# Varying a minibinder against nucleoid-associated protein LL0120

Target, LL0120 from Lactococcus lactis subsp. lactis: MMNMQSMMKQAQKLQKQMQVSQEEIANTTFVGKSAQDLVTVEFSGDRTLKSLDIKPDVIDPEDPETLQDMVTDAVNDALSQIEKVTEQKLGKFTKGLPF

Starting binder, 90 residues: SQAKFEALIVIMFVGAQFLAPNTKDKKLKKALKEVVKAGERLIENNEITEKKVQKVLKKFKKILDETAKKDAGLKVIVRIFQAKIEKVEQ

Predicted starting complex, target first:
Amino acid sequence: MMNMQSMMKQAQKLQKQMQVSQEEIANTTFVGKSAQDLVTVEFSGDRTLKSLDIKPDVIDPEDPETLQDMVTDAVNDALSQIEKVTEQKLGKFTKGLPF
Amino acid sequence: SQAKFEALIVIMFVGAQFLAPNTKDKKLKKALKEVVKAGERLIENNEITEKKVQKVLKKFKKILDETAKKDAGLKVIVRIFQAKIEKVEQ
Repeated sequence: MMNMQSMMKQAQKLQKQMQVSQEEIANTTFVGKSAQDLVTVEFSGDRTLKSLDIKPDVIDPEDPETLQDMVTDAVNDALSQIEKVTEQKLGKFTKGLPF
Repeated sequence: SQAKFEALIVIMFVGAQFLAPNTKDKKLKKALKEVVKAGERLIENNEITEKKVQKVLKKFKKILDETAKKDAGLKVIVRIFQAKIEKVEQ
């Protein structure tokens, strides 16, 4: 059994560990891709787009919707990875909270 | 029980301290810092009662909802703390 002061000291240590982990995520590059790798994006874990690569094969002025869909898919793929890694790395710290 | 209210204070403290520096909205950042201060005063004054904890918790829950709406990058973190609070309240 821990008293309130000891619990608060552990909570402050836990919060600092969460900040370090969040900074590591923010500095990580996440690669999102469309089908057949025709569109590739790189995001940092802070949700900043760092690069966008579009292969010429998908550039068709008479069919802009295919390019739009592939860019959307690549972006969402990268953002989904950030969310998954954030849940995995930061979700574990709540197990160190009381109850 | 008393242990339940102590746990809720710890969860609010960790959550508010983590979110404040990561929240871009100035009013939400200030509100989060006020939650941290309110929790500290309850502990320092040994005033961990249901009424006082629930008052701070109600404010914190509202701030969590607003933070998730305004900052997509914090939505996952907010949901983690919301789920933990709900589990303790059961």

The site includes two helical stretches of the target, Met4 to Gln22 and Glu83 to Thr94, and a hydrophobic tail of Leu97, Pro98 and Phe99. Binder helix 1 follows the first stretch, helix 4 follows the second, and both reach the tail. Helix 2 and a loop help cover the target's Met4.

All structures and binding effects described here come from computation rather than measurement. Each round mutates the working design, the best variant so far, and is compared with it.

## Helix 1 and helix 4 against the target's helices

Q: What does Q17R/I80L do to the starting binder?

A: The pair is predicted to boost binding and becomes the working design. In helix 1, Arg17 keeps the glutamine's contacts with target Gln15, adds a side-chain hydrogen bond to it and reaches target Gln12. In helix 4, Leu80 trades target Glu87 for Leu90, a more natural partner for a hydrocarbon side chain. Either mutation, or both, could supply the gain.

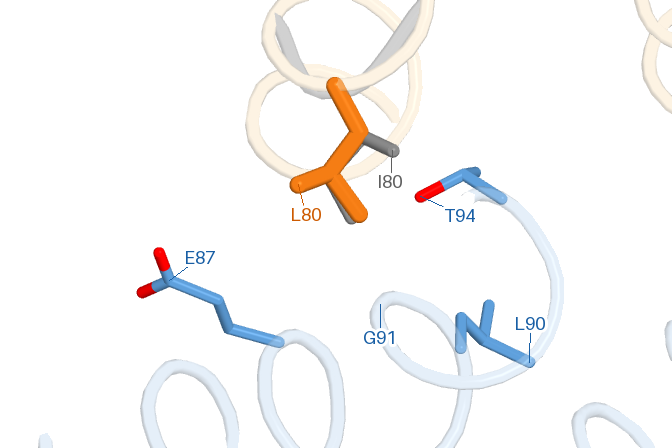
Binder mutation I80L, with the old side chain gray, the new one orange, and target Glu87, Leu90, Gly91 and Thr94 blue. Throughout, dashed lines are the polar contacts of just the one model drawn; a bond that most other predictions lack is treated as absent in the text.

Q: How does F13T/R17L fare in helix 1?

A: Computed binding holds level, and the working design stays. Thr13 still meets target Met8 but lacks the phenylalanine's contact with Gln12. Leu17 keeps the backbone hydrogen bond to target Gln15 and loses the side-chain one, which suggests that the latter is dispensable.

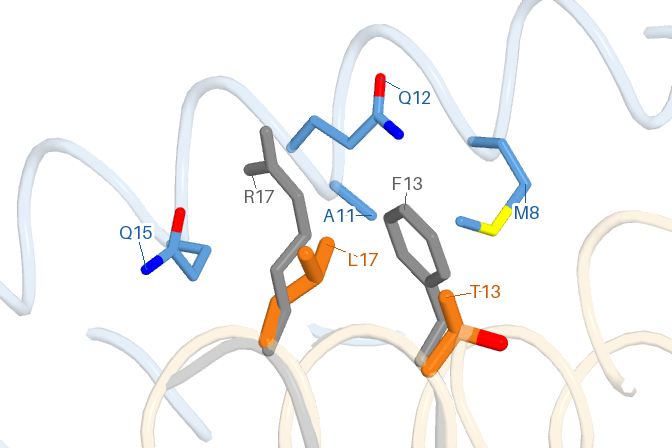
F13T/R17L beside target Met8, Ala11, Gln12 and Gln15.

Q: What about F13Y alone?

A: Predicted binding is about the same, so Phe13 remains. Tyrosine preserves the ring's contacts with target Met8 and Gln12 and adds a hydrogen bond to Gln12. That bond may simply replace one to water, for little net gain.

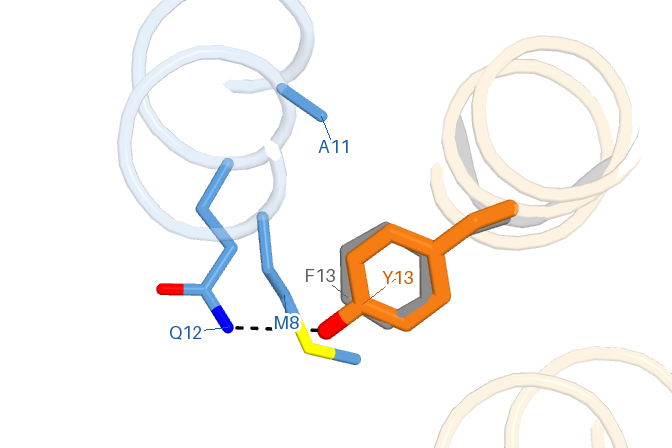
F13Y with target Met8, Ala11 and Gln12.

Q: And the combination I11T/F13Y?

A: It ties with the working design and is set aside. Tyr13 again bonds to target Gln12, while the smaller, more polar Thr11 touches target Leu97 as isoleucine does. Nearby, binder Val10 shifts from target Pro98 to Phe99, so the tail seems able to settle in more than one way.

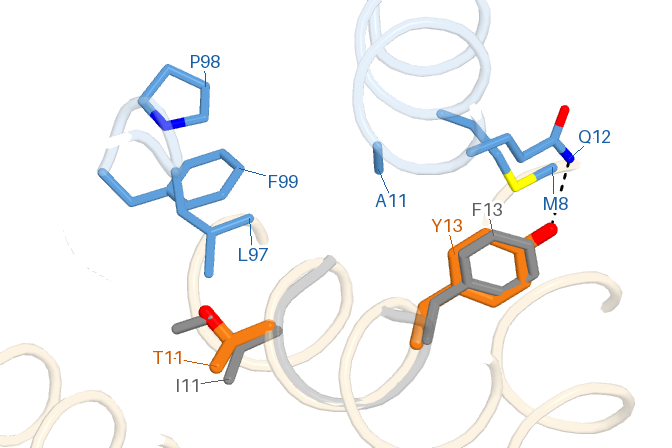
I11T/F13Y among target Met8, Ala11, Gln12, Leu97, Pro98 and Phe99.

Q: What follows from F18N, farther along helix 1?

A: The predicted stability of the complex hardly moves, and Phe18 stays. Its ring lies against target Met18, Gln19 and Gln22, whereas asparagine offers a hydrogen bond to Gln22. Binder Asn22 also loses its bond to target Gln19. The new bond, and a contact from binder Ile77 to target Gln22, may offset these losses.

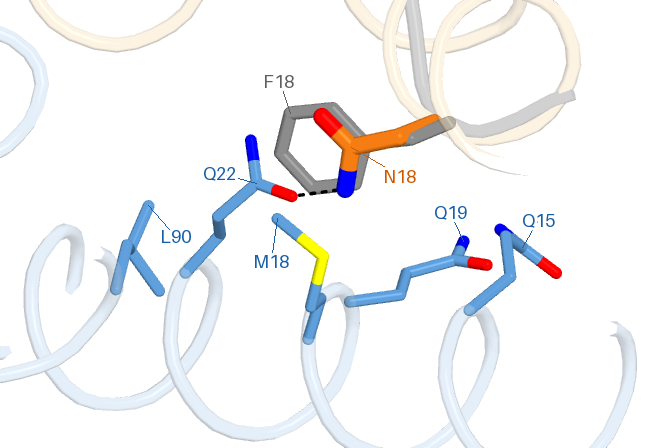
F18N facing target Gln15, Met18, Gln19, Gln22 and Leu90.

Q: Where does F18N/I48L stand?

A: Predicted binding is neither stronger nor weaker, and the pair is not kept. Asn18 again exchanges the ring's packing for a bond to target Gln22. In the binder's loop, Leu48 only grazes target Met4, which isoleucine rests against, so a looser fit there appears tolerable.

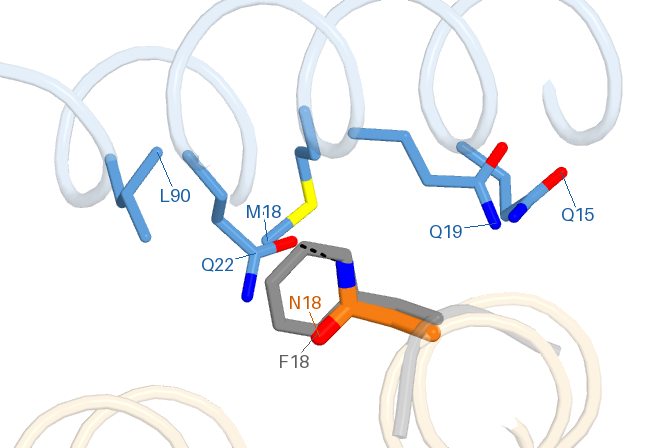
F18N, from the paired variant, near target Met18, Gln19 and Gln22.

## The target's tail and the helix 4 surface

Q: What is the effect of I11W/A72Y?

A: Computed binding is essentially unchanged, as is the working design. Where Ile11 meets target Leu97, tryptophan also reaches Leu14, Thr94 and Phe99, and hydrogen-bonds to the Phe99 backbone. In helix 4, Tyr72 replaces alanine's faint contact with target Arg47 by a hydrogen bond to Glu83. The contacts do not explain why these additions bring no benefit.

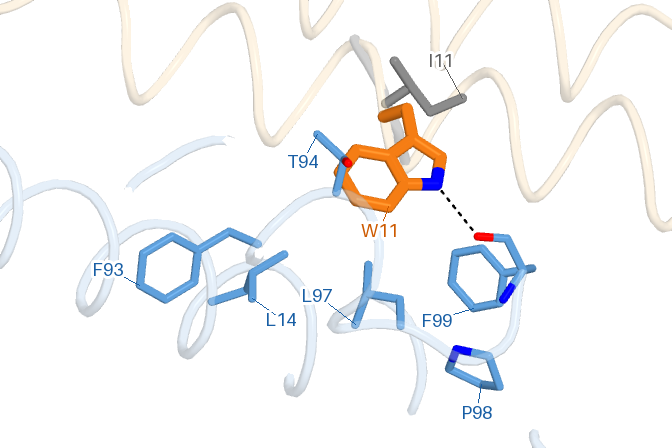
I11W amid target Leu14, Phe93, Thr94, Leu97, Pro98 and Phe99.

Q: How does helix 4 respond to I77V?

A: Predicted binding is slightly stronger, and Val77 is carried forward. Isoleucine presses on target Leu90, while valine, one carbon smaller, only brushes Thr86 and Leu90. Relief of mild crowding is a possible reason, though the contacts alone do not show it.

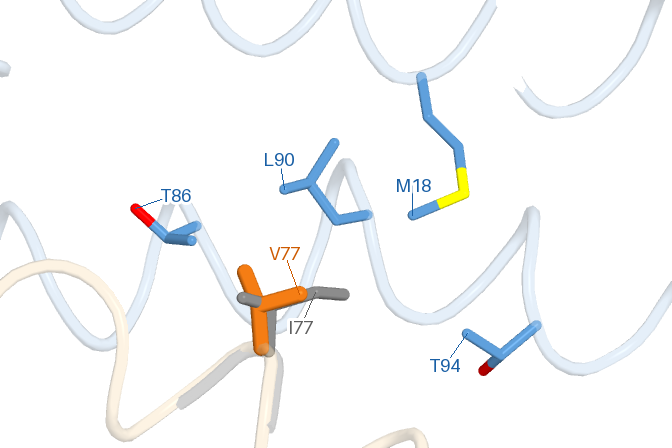
I77V near target Met18, Thr86, Leu90 and Thr94.

## The two ends of the target chain

Q: What comes of I43V/K75R?

A: These mutations are predicted to stabilize the complex, and both join the working design. In helix 2, Val43 retains isoleucine's contacts with target Met4 and Met8 and adds Gln5, while binder Ile9 gains target Met8. Position 75, in helix 4, has no lasting target contact as lysine or arginine. A closer fit around the methionines is plausible, but neither mutation is tested alone.

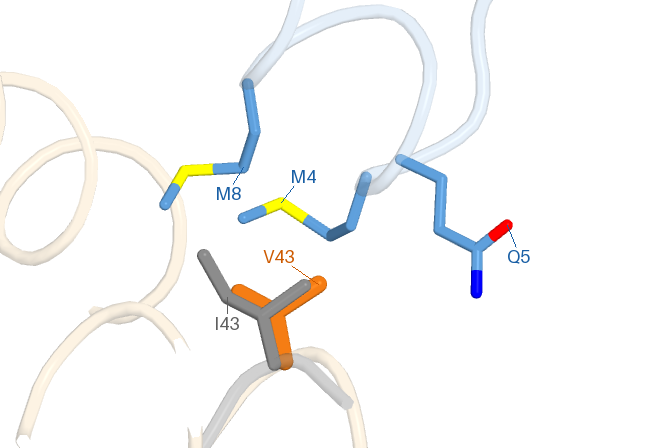
I43V against target Met4, Gln5 and Met8.

Q: How does A3I/R79Y compare?

A: It is level by the score and is not adopted. Ala3, early in helix 1, hardly reaches target Phe99, whereas isoleucine contacts both Phe99 and Met1. Binder position 79 has no steady partner before or after. Chain ends are often mobile, which may limit the value of touching them.

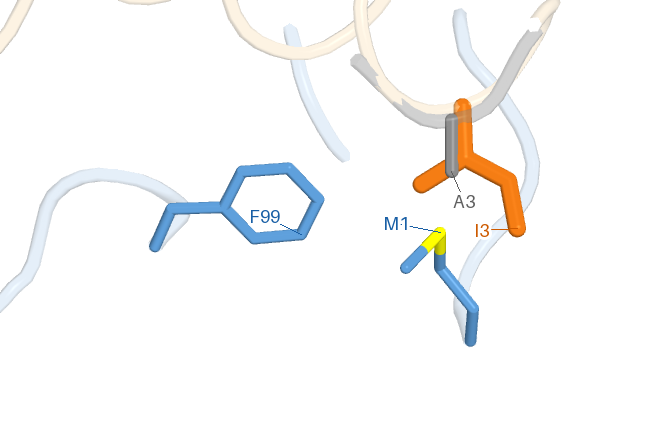
A3I with target Met1 and Phe99.

Q: What happens with K4W/I11F?

A: Computed binding goes down sharply, and the pair is rejected. Trp4 loses most of the lysine's contact with target Phe99, while Phe11 still meets Leu97. Along helix 1, Ala7 leaves target Pro98, Ile9 leaves target Met8, and Arg17 loses its backbone bond to target Gln15. The two rings may disturb how the helix sits. Bulk at position 11 is an incomplete explanation, since tryptophan is tolerated there in I11W/A72Y.

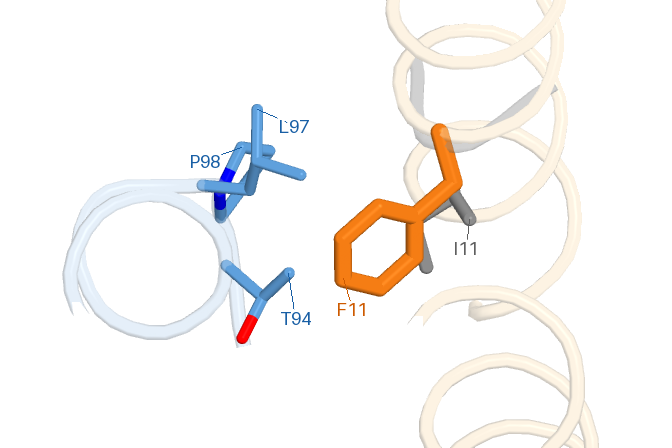
I11F beside target Thr94, Leu97 and Pro98.

## Along helix 4 and across to helix 1

Q: What does V76T/E89Q do?

A: It leaves predicted binding much as it is, and neither mutation is retained. Threonine, similar in shape to Val76, keeps target Thr86 and Glu87 but lets go of Glu83. Binder position 89 stays out of steady contact. A salt bridge appears between binder Asp71 and target Arg47, without a net benefit.

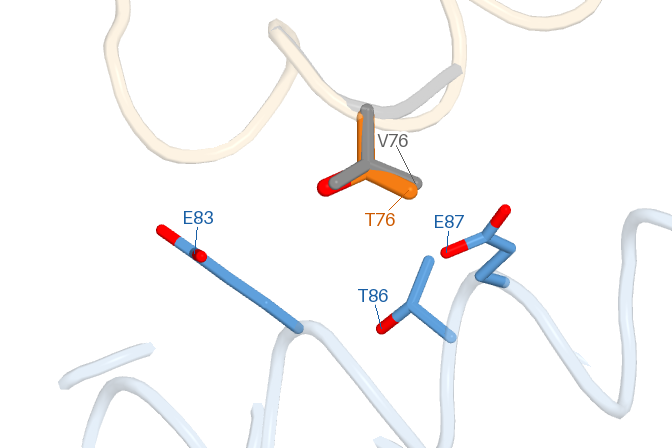
V76T alongside target Glu83, Thr86 and Glu87.

Q: What is the result of N22L/F81L?

A: The modelled complex is about as stable as before, so the working design stands. Binder Leu22 cannot make asparagine's hydrogen bond to target Gln19 and only skims target Gln22. Leu81 gives up the ring's contact with target Met18 and scarcely reaches Leu97. Why these losses cost so little is unclear from the contacts.

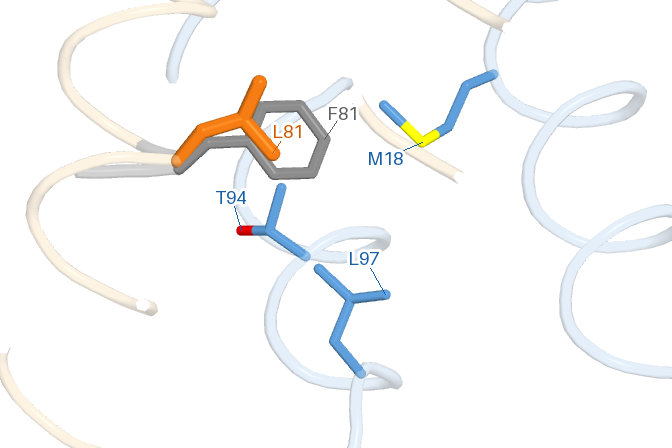
F81L near target Met18, Thr94 and Leu97.

Q: How does R17Q/V76Y turn out?

A: This pair is predicted to diminish binding and is dropped. Gln17 hydrogen-bonds to target Gln12 and removes a positive charge from beside target Lys16, but lacks arginine's side-chain bond to Gln15. Tyr76 keeps target Glu87 and moves from Glu83 and Thr86 to Gly91. The large ring may fit poorly where valine or threonine sits, although the return to glutamine could also contribute.

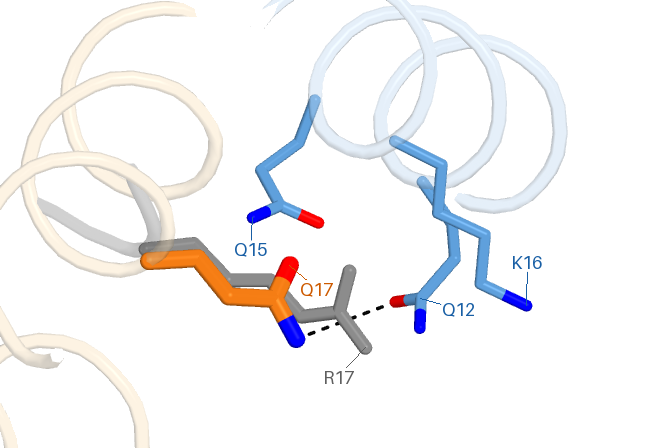
R17Q with target Gln12, Gln15 and Lys16.

Q: What about A72E/K84Y, both in helix 4?

A: Together they are predicted to destabilize the complex, and they are left out. Glu72 lies closer to target Arg47 than alanine does, but brings its negative charge near target Glu83. Tyr84 swaps lysine's bond to the target's Phe99 backbone for bonds to the backbone of Thr94, Lys95 and Leu97, while helix 1 loses contacts with target Met7, Leu97 and Pro98. Charge repulsion, a displaced tail or both may be responsible.

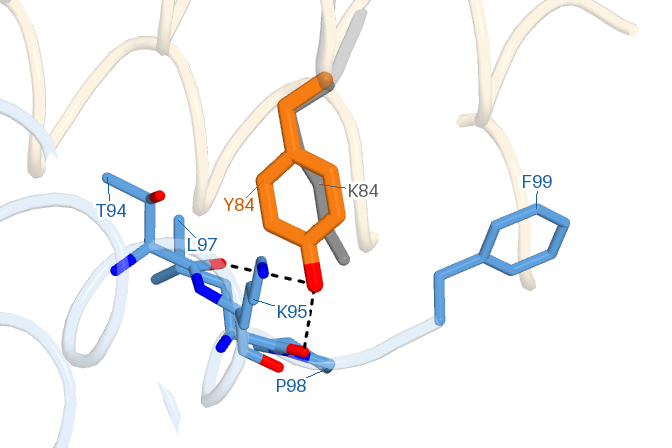
K84Y beside target Thr94, Lys95, Leu97, Pro98 and Phe99.

Q: What does V77T bring?

A: Computed binding stays about even, and Val77 remains. Both side chains lie at the fringe of target Thr86 and Leu90. Exchanging a methyl for a hydroxyl preserves the small branched shape, which may matter more here than polarity.

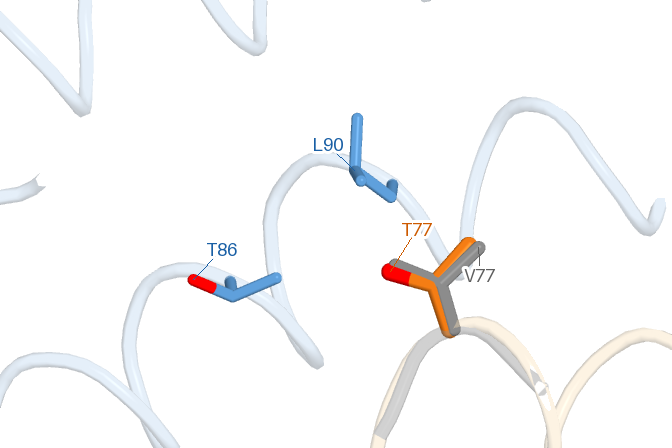
V77T next to target Thr86 and Leu90.

Q: How does I9V fare in helix 1?

A: No real change in binding is predicted, and Ile9 is kept. The shorter valine draws back from target Met4 and Met8, and binder Lys4 loses target Phe99. Close packing from position 9 therefore seems to contribute little by itself.

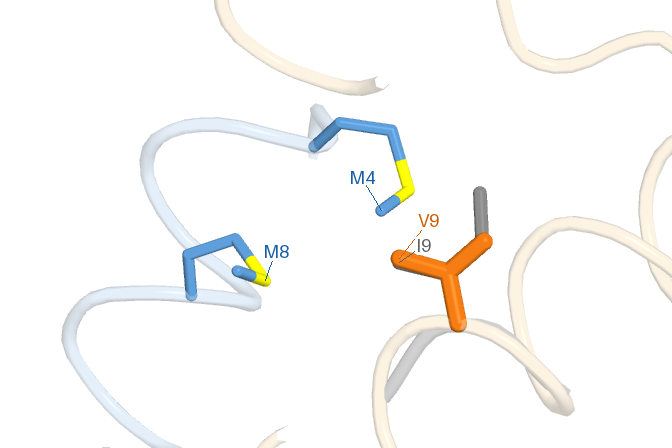
I9V with target Met4 and Met8.

## The whole interface

The best design carries Q17R/I43V/K75R/I77V/I80L. Its predicted binding is far stronger than that of the starting binder, and its interface is modelled with confidence.

Final sequence: SQAKFEALIVIMFVGARFLAPNTKDKKLKKALKEVVKAGERLVENNEITEKKVQKVLKKFKKILDETAKKDAGLRVVVRLFQAKIEKVEQ

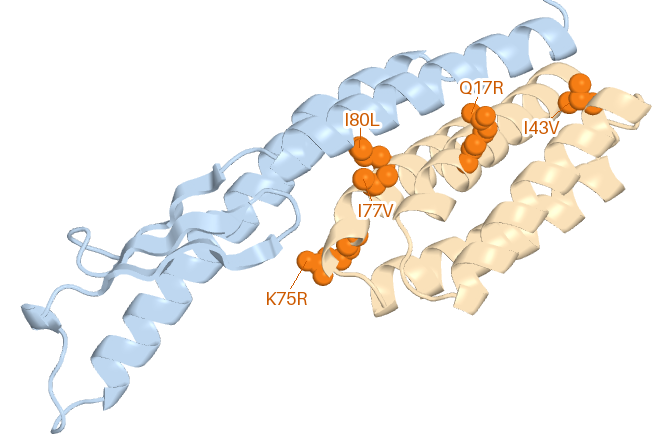
The final complex, with the target pale blue, the binder pale orange and the side chains that differ from the start as orange spheres.

The predictions favor a mostly hydrophobic binder face with closely fitted side chains. Binder Ile9, Val10, Phe13, Val43 and Ile48 cover the target's Met4, Met7 and Met8. In helix 4, Val76 and Leu80 follow the target from Glu83 to Thr94, with a small branched residue slightly preferred at 77. The target's tail rests on binder Ala7, Val10, Ile11, Val14, Phe81 and Val88, with Lys4 alongside and Lys84 bonding to its backbone. At the polar patch, binder Arg17 hydrogen-bonds to target Gln15, though a variant with leucine there does about as well. Support for Arg17 with Leu80, and for Val43 with Arg75, comes from the pairs.

Binder positions 13 and 18 accept aromatic or small polar side chains in the models, and extra contacts or hydrogen bonds often leave computed binding unchanged. The combinations to avoid, by these predictions, are K4W/I11F above all, then R17Q/V76Y and A72E/K84Y. Each introduces an aromatic ring against the target's tail or the helix before it, and each loses helix 1 contacts elsewhere. Although no single mutation can be blamed, the predictions favor keeping lysine at binder positions 4 and 84, a compact side chain at 76, and no added negative charge beside target Glu83.